The target is ribosomal RNA large subunit methyltransferase J from Pseudomonadota: MLSYRHAFHAGNHADVLKHLVLVQLIEYLKQKDKPFWVIDTHAGAGIYGLDIGHATKLAEHEGGISRLWLRNDLPAAVAAYVDTVRPLNTKGAEEKPTAYPGSPWIAYQLLRPEDRLRLFELHTTDIKLLADNFHDAGRKVMVTLGDGFAGLKALLPPPRRALTLIDPSYETAADYRNVHKTLEAAIERFPTGTYAIWYPILTKPEARSLPEKLKAIADKAGKPWLNTTLTVRKQPPGTFGMPGSGMFIVNPAWTLENTLRETLPWLVEALREDGGASFSLETGTGEDAVETVKPRTERSVRTPLRPSRRPQSR

The starting design is a 68-residue minibinder: QRRMSREDRRRRERLKEILRELIAAIQEKIIIIVNDDDDDDEDEDEIDNLQPLNFKLIKLLAFLEKQE

Here is the predicted structure of the unmutated complex.
């Protein structure tokens, strides 16, 4: 069952980053035999039809997944992501994809028989389509009509390892506050969980401040984190567009940083719209932002293992 | 222009309210079952019974909201 509601954004440059990271996190969890959960707080409709009939307007996927579709030089992490899109596109998609899997469907395709998918969606139209798409999934998939922020609280702590994706619409200022509050509560209830937060790069104050607030939460909790962004164009003054997006990961797969370091330079060039395209990749060990850490002067001592890495502005 | 009586509109809104309550009750039970660390086959069978009902009620609620 395809959704055309909010399908306008499906497969754009933000979805490329989000889903590339999601694939890497899921594949890491699969390396151990023990079952795990994937929790999606804002699941959407599951599967989206890409723009076929909107004649004069460049579709957003033409700046995302469609740029990757015919390439024969994909890095391994990009190829793994694109391979999650191909099963929906077996007919009439030789030049570009015609359908795009949302995060729930990507996860569903990757999960083993013993793994579980837990989905929340509040919007009645989207949840109907989501339920239709997962009608035959049986006990593997839980589909819940509800607020994903509240629903996550009810699920934590799970009886298994878990990856949680937090990806609200960000249509209201409340979404930014709820992401902050929800991550803080989630770490307290389930400190070993992996949490993946998608966020837009926008000029509004709450969007500009969110990444640093997420770092502060993870630092206060003593949790390692990774923050990555992908920007495809300059952000003109006074614009409403989203020139880029980010993924903030608490308790990231230890392999993720190196994978992204090797992948993002290629991906930026593949998705570049102008000279302002860039990426960032940053990690933290979970100590330095919260406590009084002595300045890096004579005899300063650093926290071990993963020192903070701040990518240069590009 | 309205095509339903005032009483028909009240009945429709009451039906949607009942559906939301039933959906919430079923979903709360499913959440309790999935979080049970016991994880035996009997619990999974109960989800197989509840989840199809959950989907049918969601579809009915979406239908009633779309009729507006």
């Amino acid at each position: 069952m395809l959704s055309y509601r909010h399908a306008f954004h499906a497969g754009n440059h933000a979805d490329v980053l989000k889903h590339l990271v999601l694939v890497q996190l899921i594949e890491y969890l699969k390396q151990k035999d023990k079952p795990f959960w994937v929790i999606d707080t804002h699941a959407g409709a599951g599967i989206y039809g890409l723009d076929i009939g909107h004649a004069t307007k460049l579709a957003e996927h033409e700046g995302g997944i469609s740029r990757l579709w015919l390439r024969n030089d994909l890095p391994a992490a990009v190829a793994a992501y694109v391979d999650t899109v191909r099963p929906l596109n077996t007919k009439g998609a030789e030049e570009k994809p015609t359908a795009y899997p949302g995060s729930p469907w990507i996860a569903y395709q990757l999960l083993r028989p013993e793994d579980r998918l837990r989905l929340f969606e509040l919007h009645t139209t989207d949840i109907k389509l989501l339920a239709d798409n997962f009608h035959d999934a049986g006990r593997k998939v839980m589909v819940t009509l509800g607020d994903g922020f509240a629903g996550l609280k009810a699920l934590l702590p799970p009886p298994r390892r878990a990856l949680t994706l937090i990806d609200p619409s960000y249509e209201t200022a409340a979404d930014y506050r709820n992401v902050h509050k929800t991550l803080e509560a989630a770490i307290e209830r389930f400190p070993t969980g992996t949490y993946a937060i998608w966020y837009p790069i926008l000029t509004k104050p709450e969007a500009r401040s969110l990444p640093e607030k997420l770092k502060a939460i993870a630092d206060k909790a003593g949790k390692p984190w990774l923050n990555t962004t992908l920007t495809v164009r300059k952000q003109p003054p006074g614009t409403f567009g989203m020139p880029g997006s980010g993924m903030f990961i608490v308790n990231p797969a230890w392999t993720l940083e190196n994978t992204l370091r090797e992948t993002l330079p290629w991906l930026v060039e593949a998705l570049r719209e102008d000279g302002g395209a860039s990426f960032s990749l940053e990690t933290g060990t979970g100590e330095d932002a919260v406590e009084t850490v002595k300045p890096r002067t004579e005899r300063s001592v650093r926290t071990p293992l993963r020192p903070s890495r701040r990518p240069q502005s590009r | 222009q309205r095509r339903m009586s005032r009483e028909d509109r009240r009945r429709r809104e009451r039906l949607k309210e009942i559906l939301r309550e039933l959906i919430a009750a079923i979903q709360e039970k499913i959440i309790i079952i999935v979080n049970d660390d016991d994880d035996d086959d009997e619990d999974e069978d109960e989800i197989d019974n509840l989840q199809p009902l959950n989907f049918k009620l969601i579809k009915l609620l979406a239908f009633l909201e779309k009729q507006e």

The site spans a target helix (Thr124 to Phe134), a loop carrying Arg139, a strand (Val141 to Leu145), and nearby Trp37, Arg116, Arg118 and Leu155 to Arg160. The binder meets it with two helices joined by an acidic loop. Mutations always refer to the binder, and each design is compared with the current lead, the best so far. All structures and outcomes reflect a model's view of the interface, with nothing measured at the bench.

## Design 1

What does Glu44Thr/Glu65Asp do? The predicted effect is positive, so this becomes the current lead. In the second helix, Glu44 forms salt bridges with target Arg116 and Arg139, whereas Thr44 only grazes Arg139. Asp65 keeps the hydrogen bond to target Thr124. These contacts do not explain the gain.

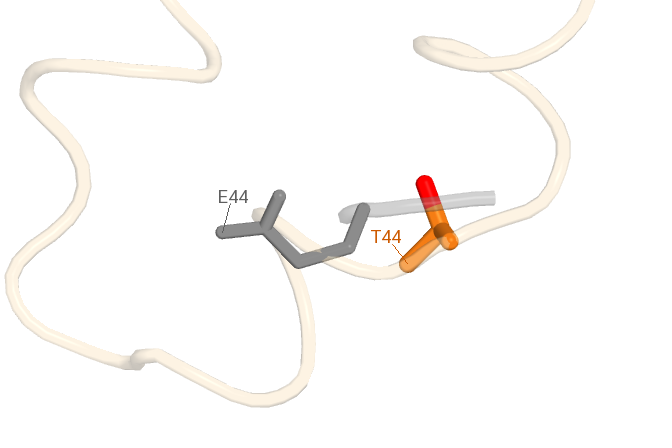
Glu44Thr, with the old binder laid onto the new pose (old side chain gray, new orange); target residues, blue in the close-ups, are too distant to be drawn here. Dashes in these pictures mark polar contacts in a single prediction; a bond that most other predictions lack is treated as absent in the text.

## Design 2

How does Ile23Thr/Leu61Lys fare? The predicted effect is strongly negative. Ile23, in the first helix, rests against target Leu145, and Leu61, in the second, against Thr124. With polar replacements the binder cannot be placed reliably, perhaps because nonpolar contact is lost.

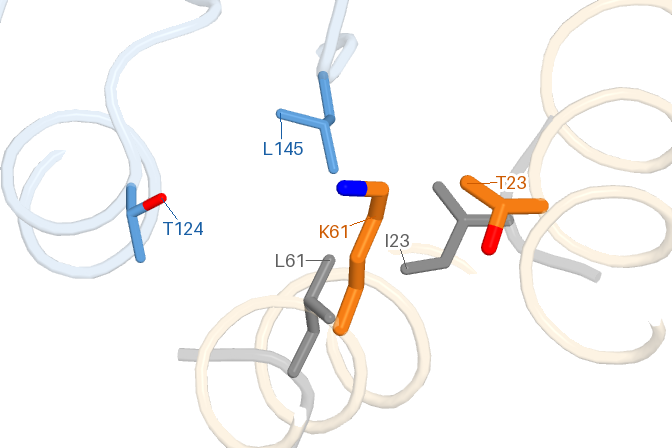
Ile23Thr/Leu61Lys with target Thr124 and Leu145.

## Design 3

What comes of Asn35Met/Lys59Arg? Its predicted effect is positive, and both mutations carry forward. At the end of the first helix, Asn35 hydrogen-bonds to the backbone of target Leu155; Met35 instead nestles against Trp37, Leu155 and Pro158. A flexible, nonpolar side chain plausibly suits that patch, though Arg59, which keeps the salt bridge to target Asp132, may contribute.

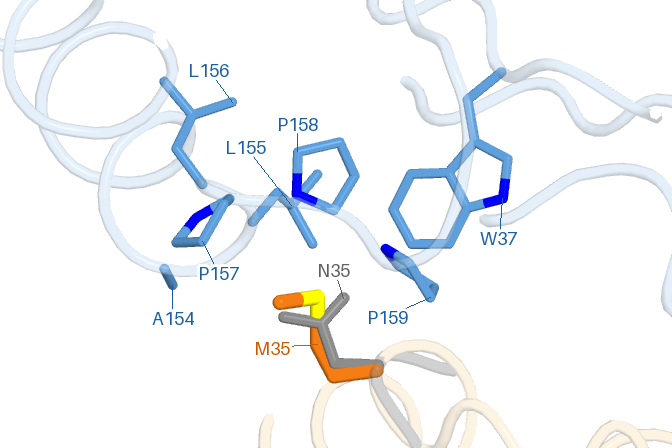
Asn35Met with target Trp37 and Ala154 through Pro159.

## Design 4

And Phe55Tyr/Asp65Val? The predicted effect is neutral, so the current lead stays. Tyr55 keeps the ring's contacts with target Ala131, His135 and Val143 but loses Phe134. Val65 cannot hydrogen-bond to target Thr124 and hardly reaches it, suggesting that this bond is dispensable.

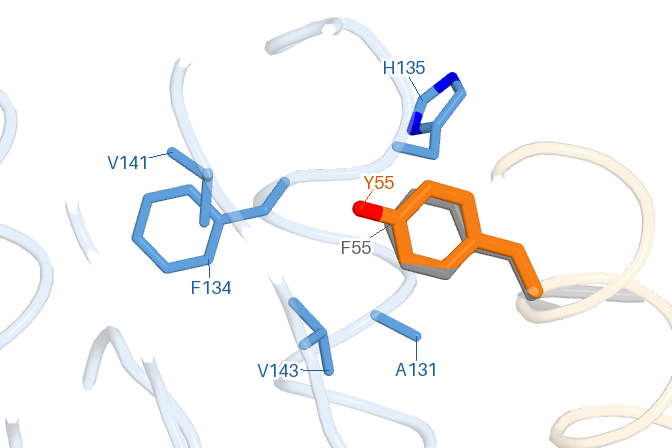
Phe55Tyr with target Ala131, Phe134, His135 and Val143.

## Design 5

What happens with Ile30Trp/Val34Tyr? A large negative effect is predicted. Trp30 still touches target Met142. Tyr34 keeps target Arg118 but trades Trp37 for Met142 and Arg139, hydrogen-bonding to the latter's backbone. Binder Gln51 also shifts its bond from target Val141 to Gly138, so the bulky rings may disturb how the helices sit.

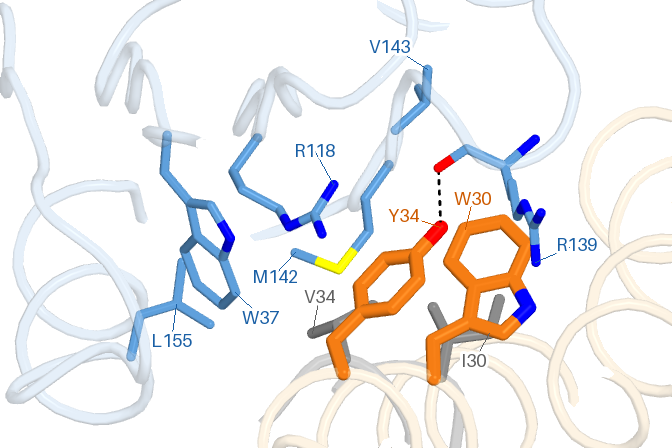
Ile30Trp/Val34Tyr with target Trp37, Arg118, Arg139 and Met142.

## Design 6

Where does Asp38Asn/Gln51Arg land? The predicted effect is positive, giving a new current lead. Loop position 38 has no lasting target contact either way. Gln51 hydrogen-bonds to the backbone of target Val141, while Arg51 also reaches those of Phe134, His135 and Gly138. Arginine's branched tip suits clustered carbonyl oxygens and probably helps, although the mutations are not tested separately.

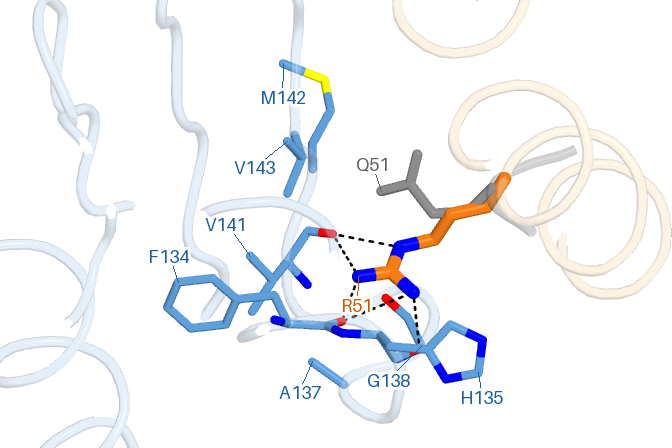
Gln51Arg with target Phe134, His135, Gly138 and Val141.

## Design 7

What about Ile47Phe/Arg51Gln? Essentially no effect is predicted, and neither mutation is kept. Phe47 lies against target Arg139, as isoleucine does. Gln51 gives up the target loop but bonds to the backbones of Val141 and Val143, and binder Asn54 regains a bond to Val143. These strand contacts may compensate.

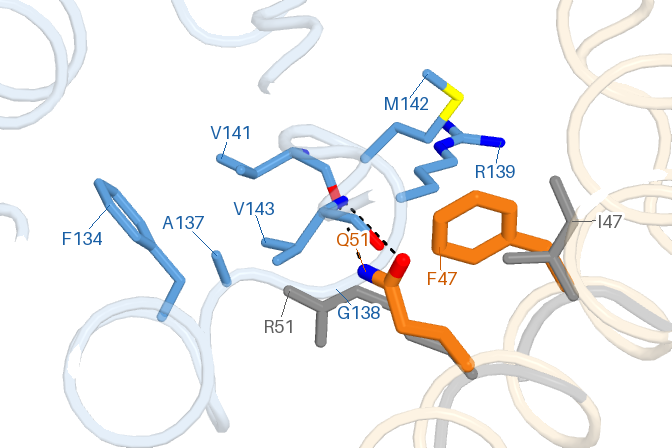
Ile47Phe/Arg51Gln with target Gly138, Arg139, Val141 and Val143.

## Design 8

How does Val34Ile/Arg51Gln compare? Here the predicted effect is negative. Ile34 meets target Trp37 and Arg118, like valine, while Gln51 retains only the Val141 bond. Binder Asp39 loses its salt bridge to target Arg116, and binder Ile58 leaves Leu145. Since Design 7 tolerates Gln51, Ile34 is a suspect.

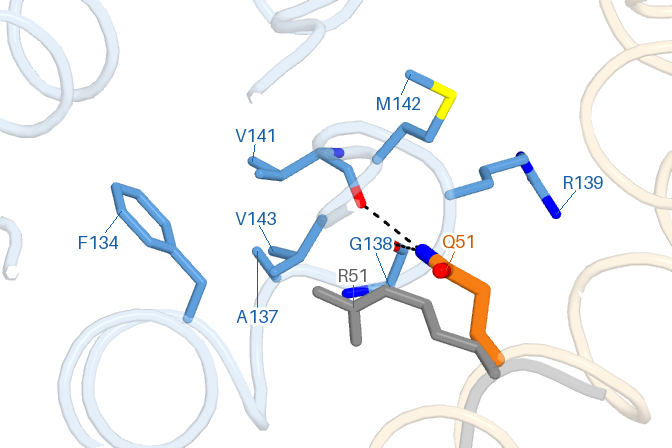
Arg51Gln with target Phe134, Gly138 and Val141.

## Design 9

What follows from Ile30Met/Val34Ile? The effect is predicted to be negative. Met30 preserves the contact with target Met142, which Ile34 now touches too. Binder Asp39 and Ile58 lose the same partners as in Design 8, hinting that even an extra carbon at 34 shifts the fit.

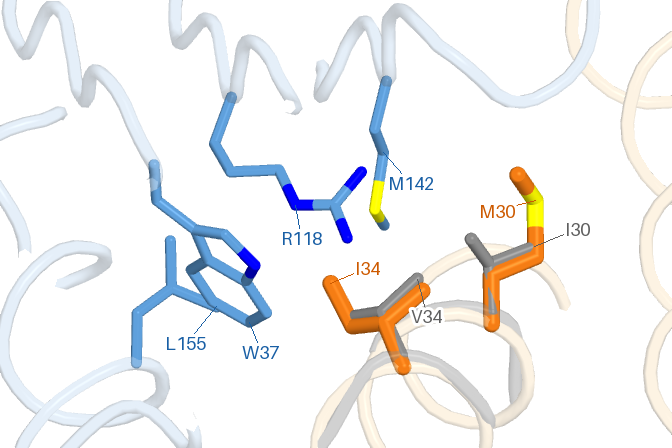
Ile30Met/Val34Ile with target Trp37, Arg118 and Met142.

## Design 10

What does Arg51Lys/Arg59His bring? A negative predicted effect. Lys51 bonds to the backbones of target Gly138 and Val141 but misses Phe134 and His135. His59 touches target Lys128 and replaces the Asp132 salt bridge with a hydrogen bond. Lysine's smaller tip or histidine's usual lack of charge could be responsible.

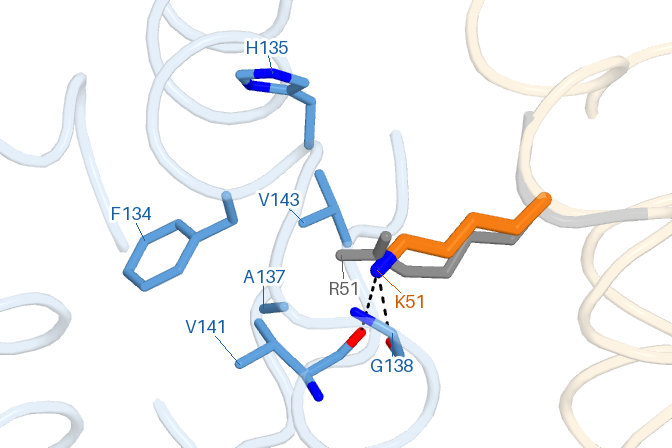
Arg51Lys with target Phe134, His135, Gly138 and Val141.

## Design 11

How does Gln27Ile/Ile58Leu turn out? The predicted effect is sharply negative, leaving the binder's position uncertain. Gln27 lies along target Thr144 and Leu145 and hydrogen-bonds to the Leu145 backbone, which an isoleucine side chain cannot do. Leu58 also reshapes a side chain that meets target Ile127 and Leu145, so either mutation could matter.

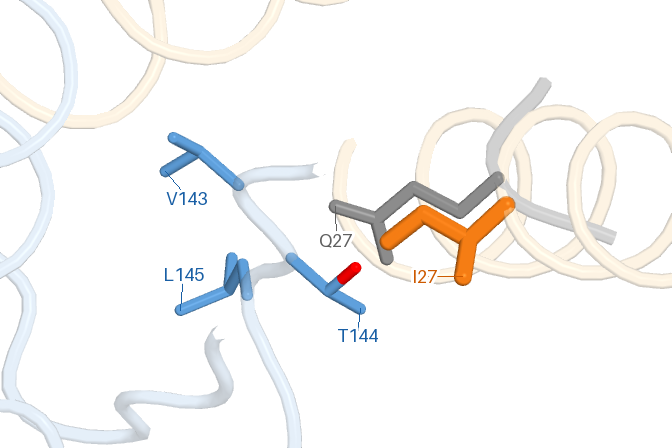
Gln27Ile with target Val143, Thr144 and Leu145.

## Design 12

And Val34Lys/Arg51Gln? The predicted effect is heavily negative, with no dependable binding mode. Lysine brings positive charge to where valine meets target Trp37 and Arg118, so repulsion is plausible. Gln51 removes the arginine that reaches the target loop, but does far less harm in earlier pairings.

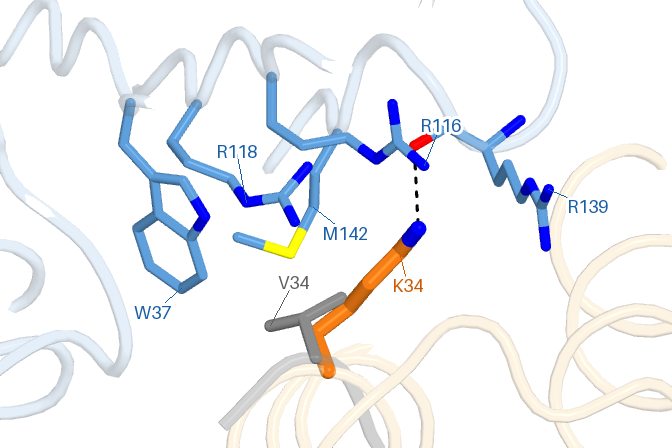
Val34Lys with target Trp37, Arg116 and Arg118.

## Design 13

What is the result of Ile23Arg/Leu61His? The prediction shows a large negative effect and no trustworthy placement. As in Design 2, polar side chains replace the nonpolar partners of target Leu145 and Thr124. Which replacement matters more remains unresolved.

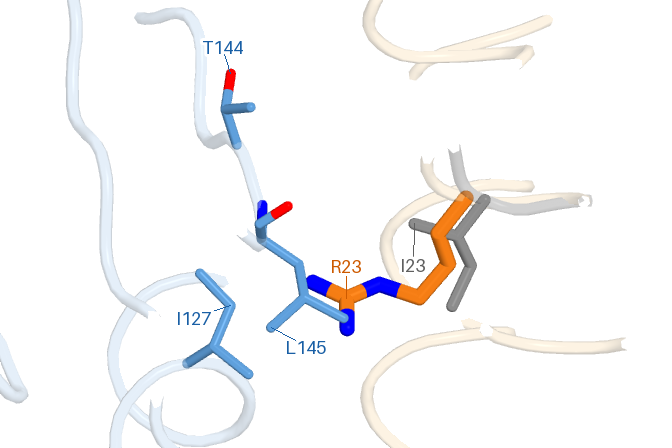
Ile23Arg, laid onto the earlier design's pose, with target Ile127, Thr144 and Leu145.

## Design 14

Where does Ile47Phe/Asn54Leu stand? Its predicted effect is negligible, and the current lead is retained. Phe47 again leans on target Arg139, while Leu54, like asparagine, only brushes target Val143. Both positions appear to allow some variation.

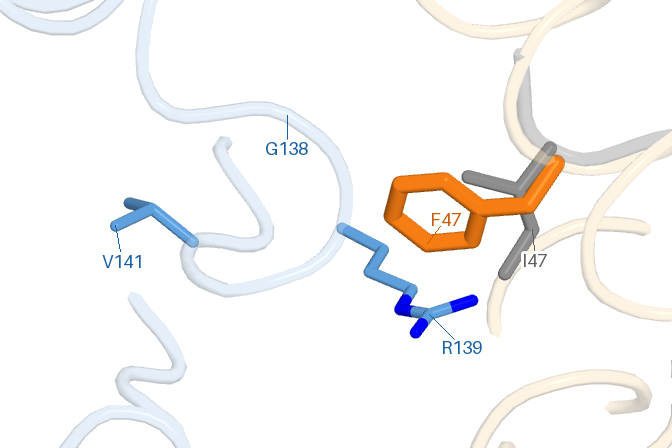
Ile47Phe with target Gly138, Arg139 and Val141.

## Design 15

What happens with Gln27Phe/Phe55Trp? The predicted effect is strongly negative, and the model cannot settle on a complex. Phe27, like Ile27, forfeits the hydrogen bond to the target Leu145 backbone. Trp55 may also be too large for the space between target Ala131, His135 and Val143.

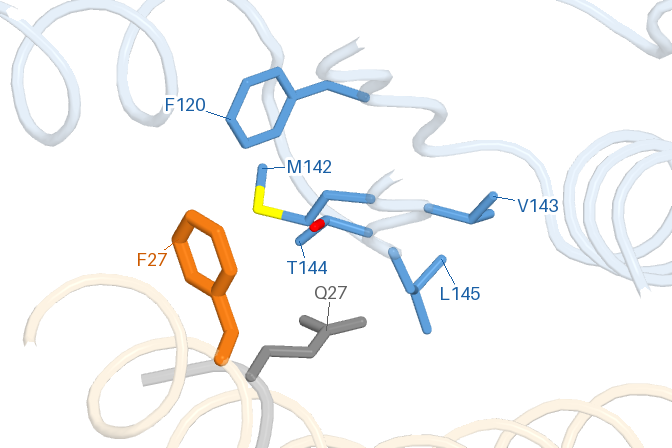
Gln27Phe with target Phe120 and Met142 through Leu145.

## Design 16

How does Ile23Trp/Arg59His fare? A large negative effect is predicted, with the docking uncertain. Trp23 puts a bulky ring where isoleucine meets target Leu145, and His59 removes the arginine paired with Asp132. Design 10 stays docked with His59, which points toward Trp23 and suggests that shape matters here as well as polarity.

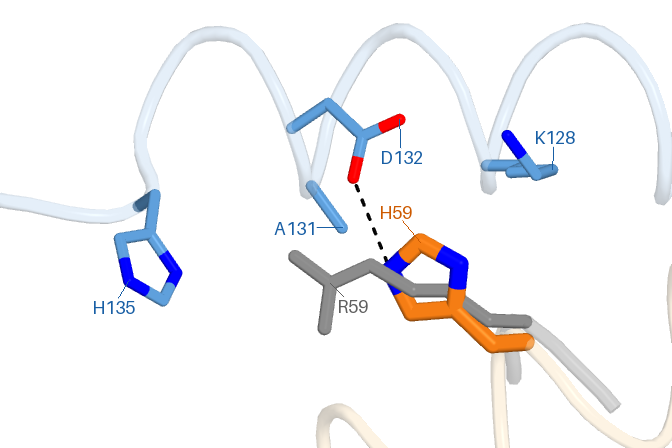
Arg59His with target Lys128, Ala131, Asp132 and His135.

## The best design

Design 6 is the best overall, carrying Asn35Met/Asp38Asn/Glu44Thr/Gln51Arg/Lys59Arg/Glu65Asp. Its predicted effect relative to the start is strongly positive, and its interface is modelled with confidence.

Its sequence is: QRRMSREDRRRRERLKEILRELIAAIQEKIIIIVMDDNDDDEDTDEIDNLRPLNFKLIRLLAFLDKQE

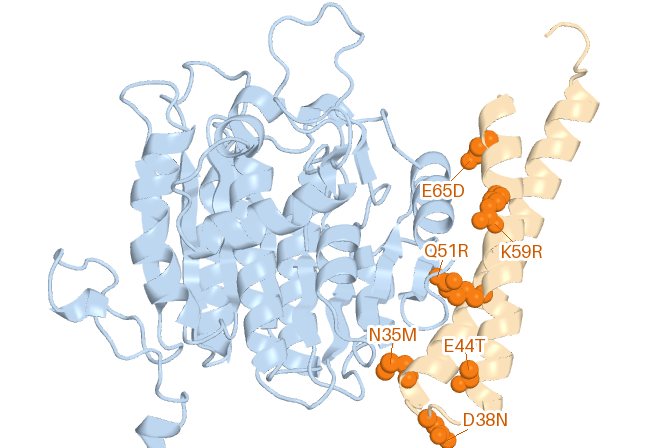
The final complex, target pale blue and binder pale orange, with side chains that differ from the start as orange spheres.

## What this target wants

Because mutations come in pairs, individual preferences are inferences. The predictions favor aliphatic side chains around the target strand and helix: binder Ile23 and Ile58 at Leu145, Ile30 and Ile31 at Met142, and Leu61 at Thr124. Beside target Trp37, they favor a small valine at 34 and methionine at 35, and against the target helix, phenylalanine or tyrosine at 55.

The favored polar contacts join binder Gln27 to the target Leu145 backbone, Arg51 to the backbone around Gly138, and Arg59 to Asp132. Binder Asp37 and Asp39, never varied, pair with target Arg160. Positions 47, 54 and 65 appear more forgiving.

The predictions argue against polar or bulky residues at 23, nonpolar ones at 27, and anything larger than valine at 34. Polar residues at 61, histidine at 59, lysine at 51 and tryptophan at 30 or 55 also appear only in designs predicted to bind less well.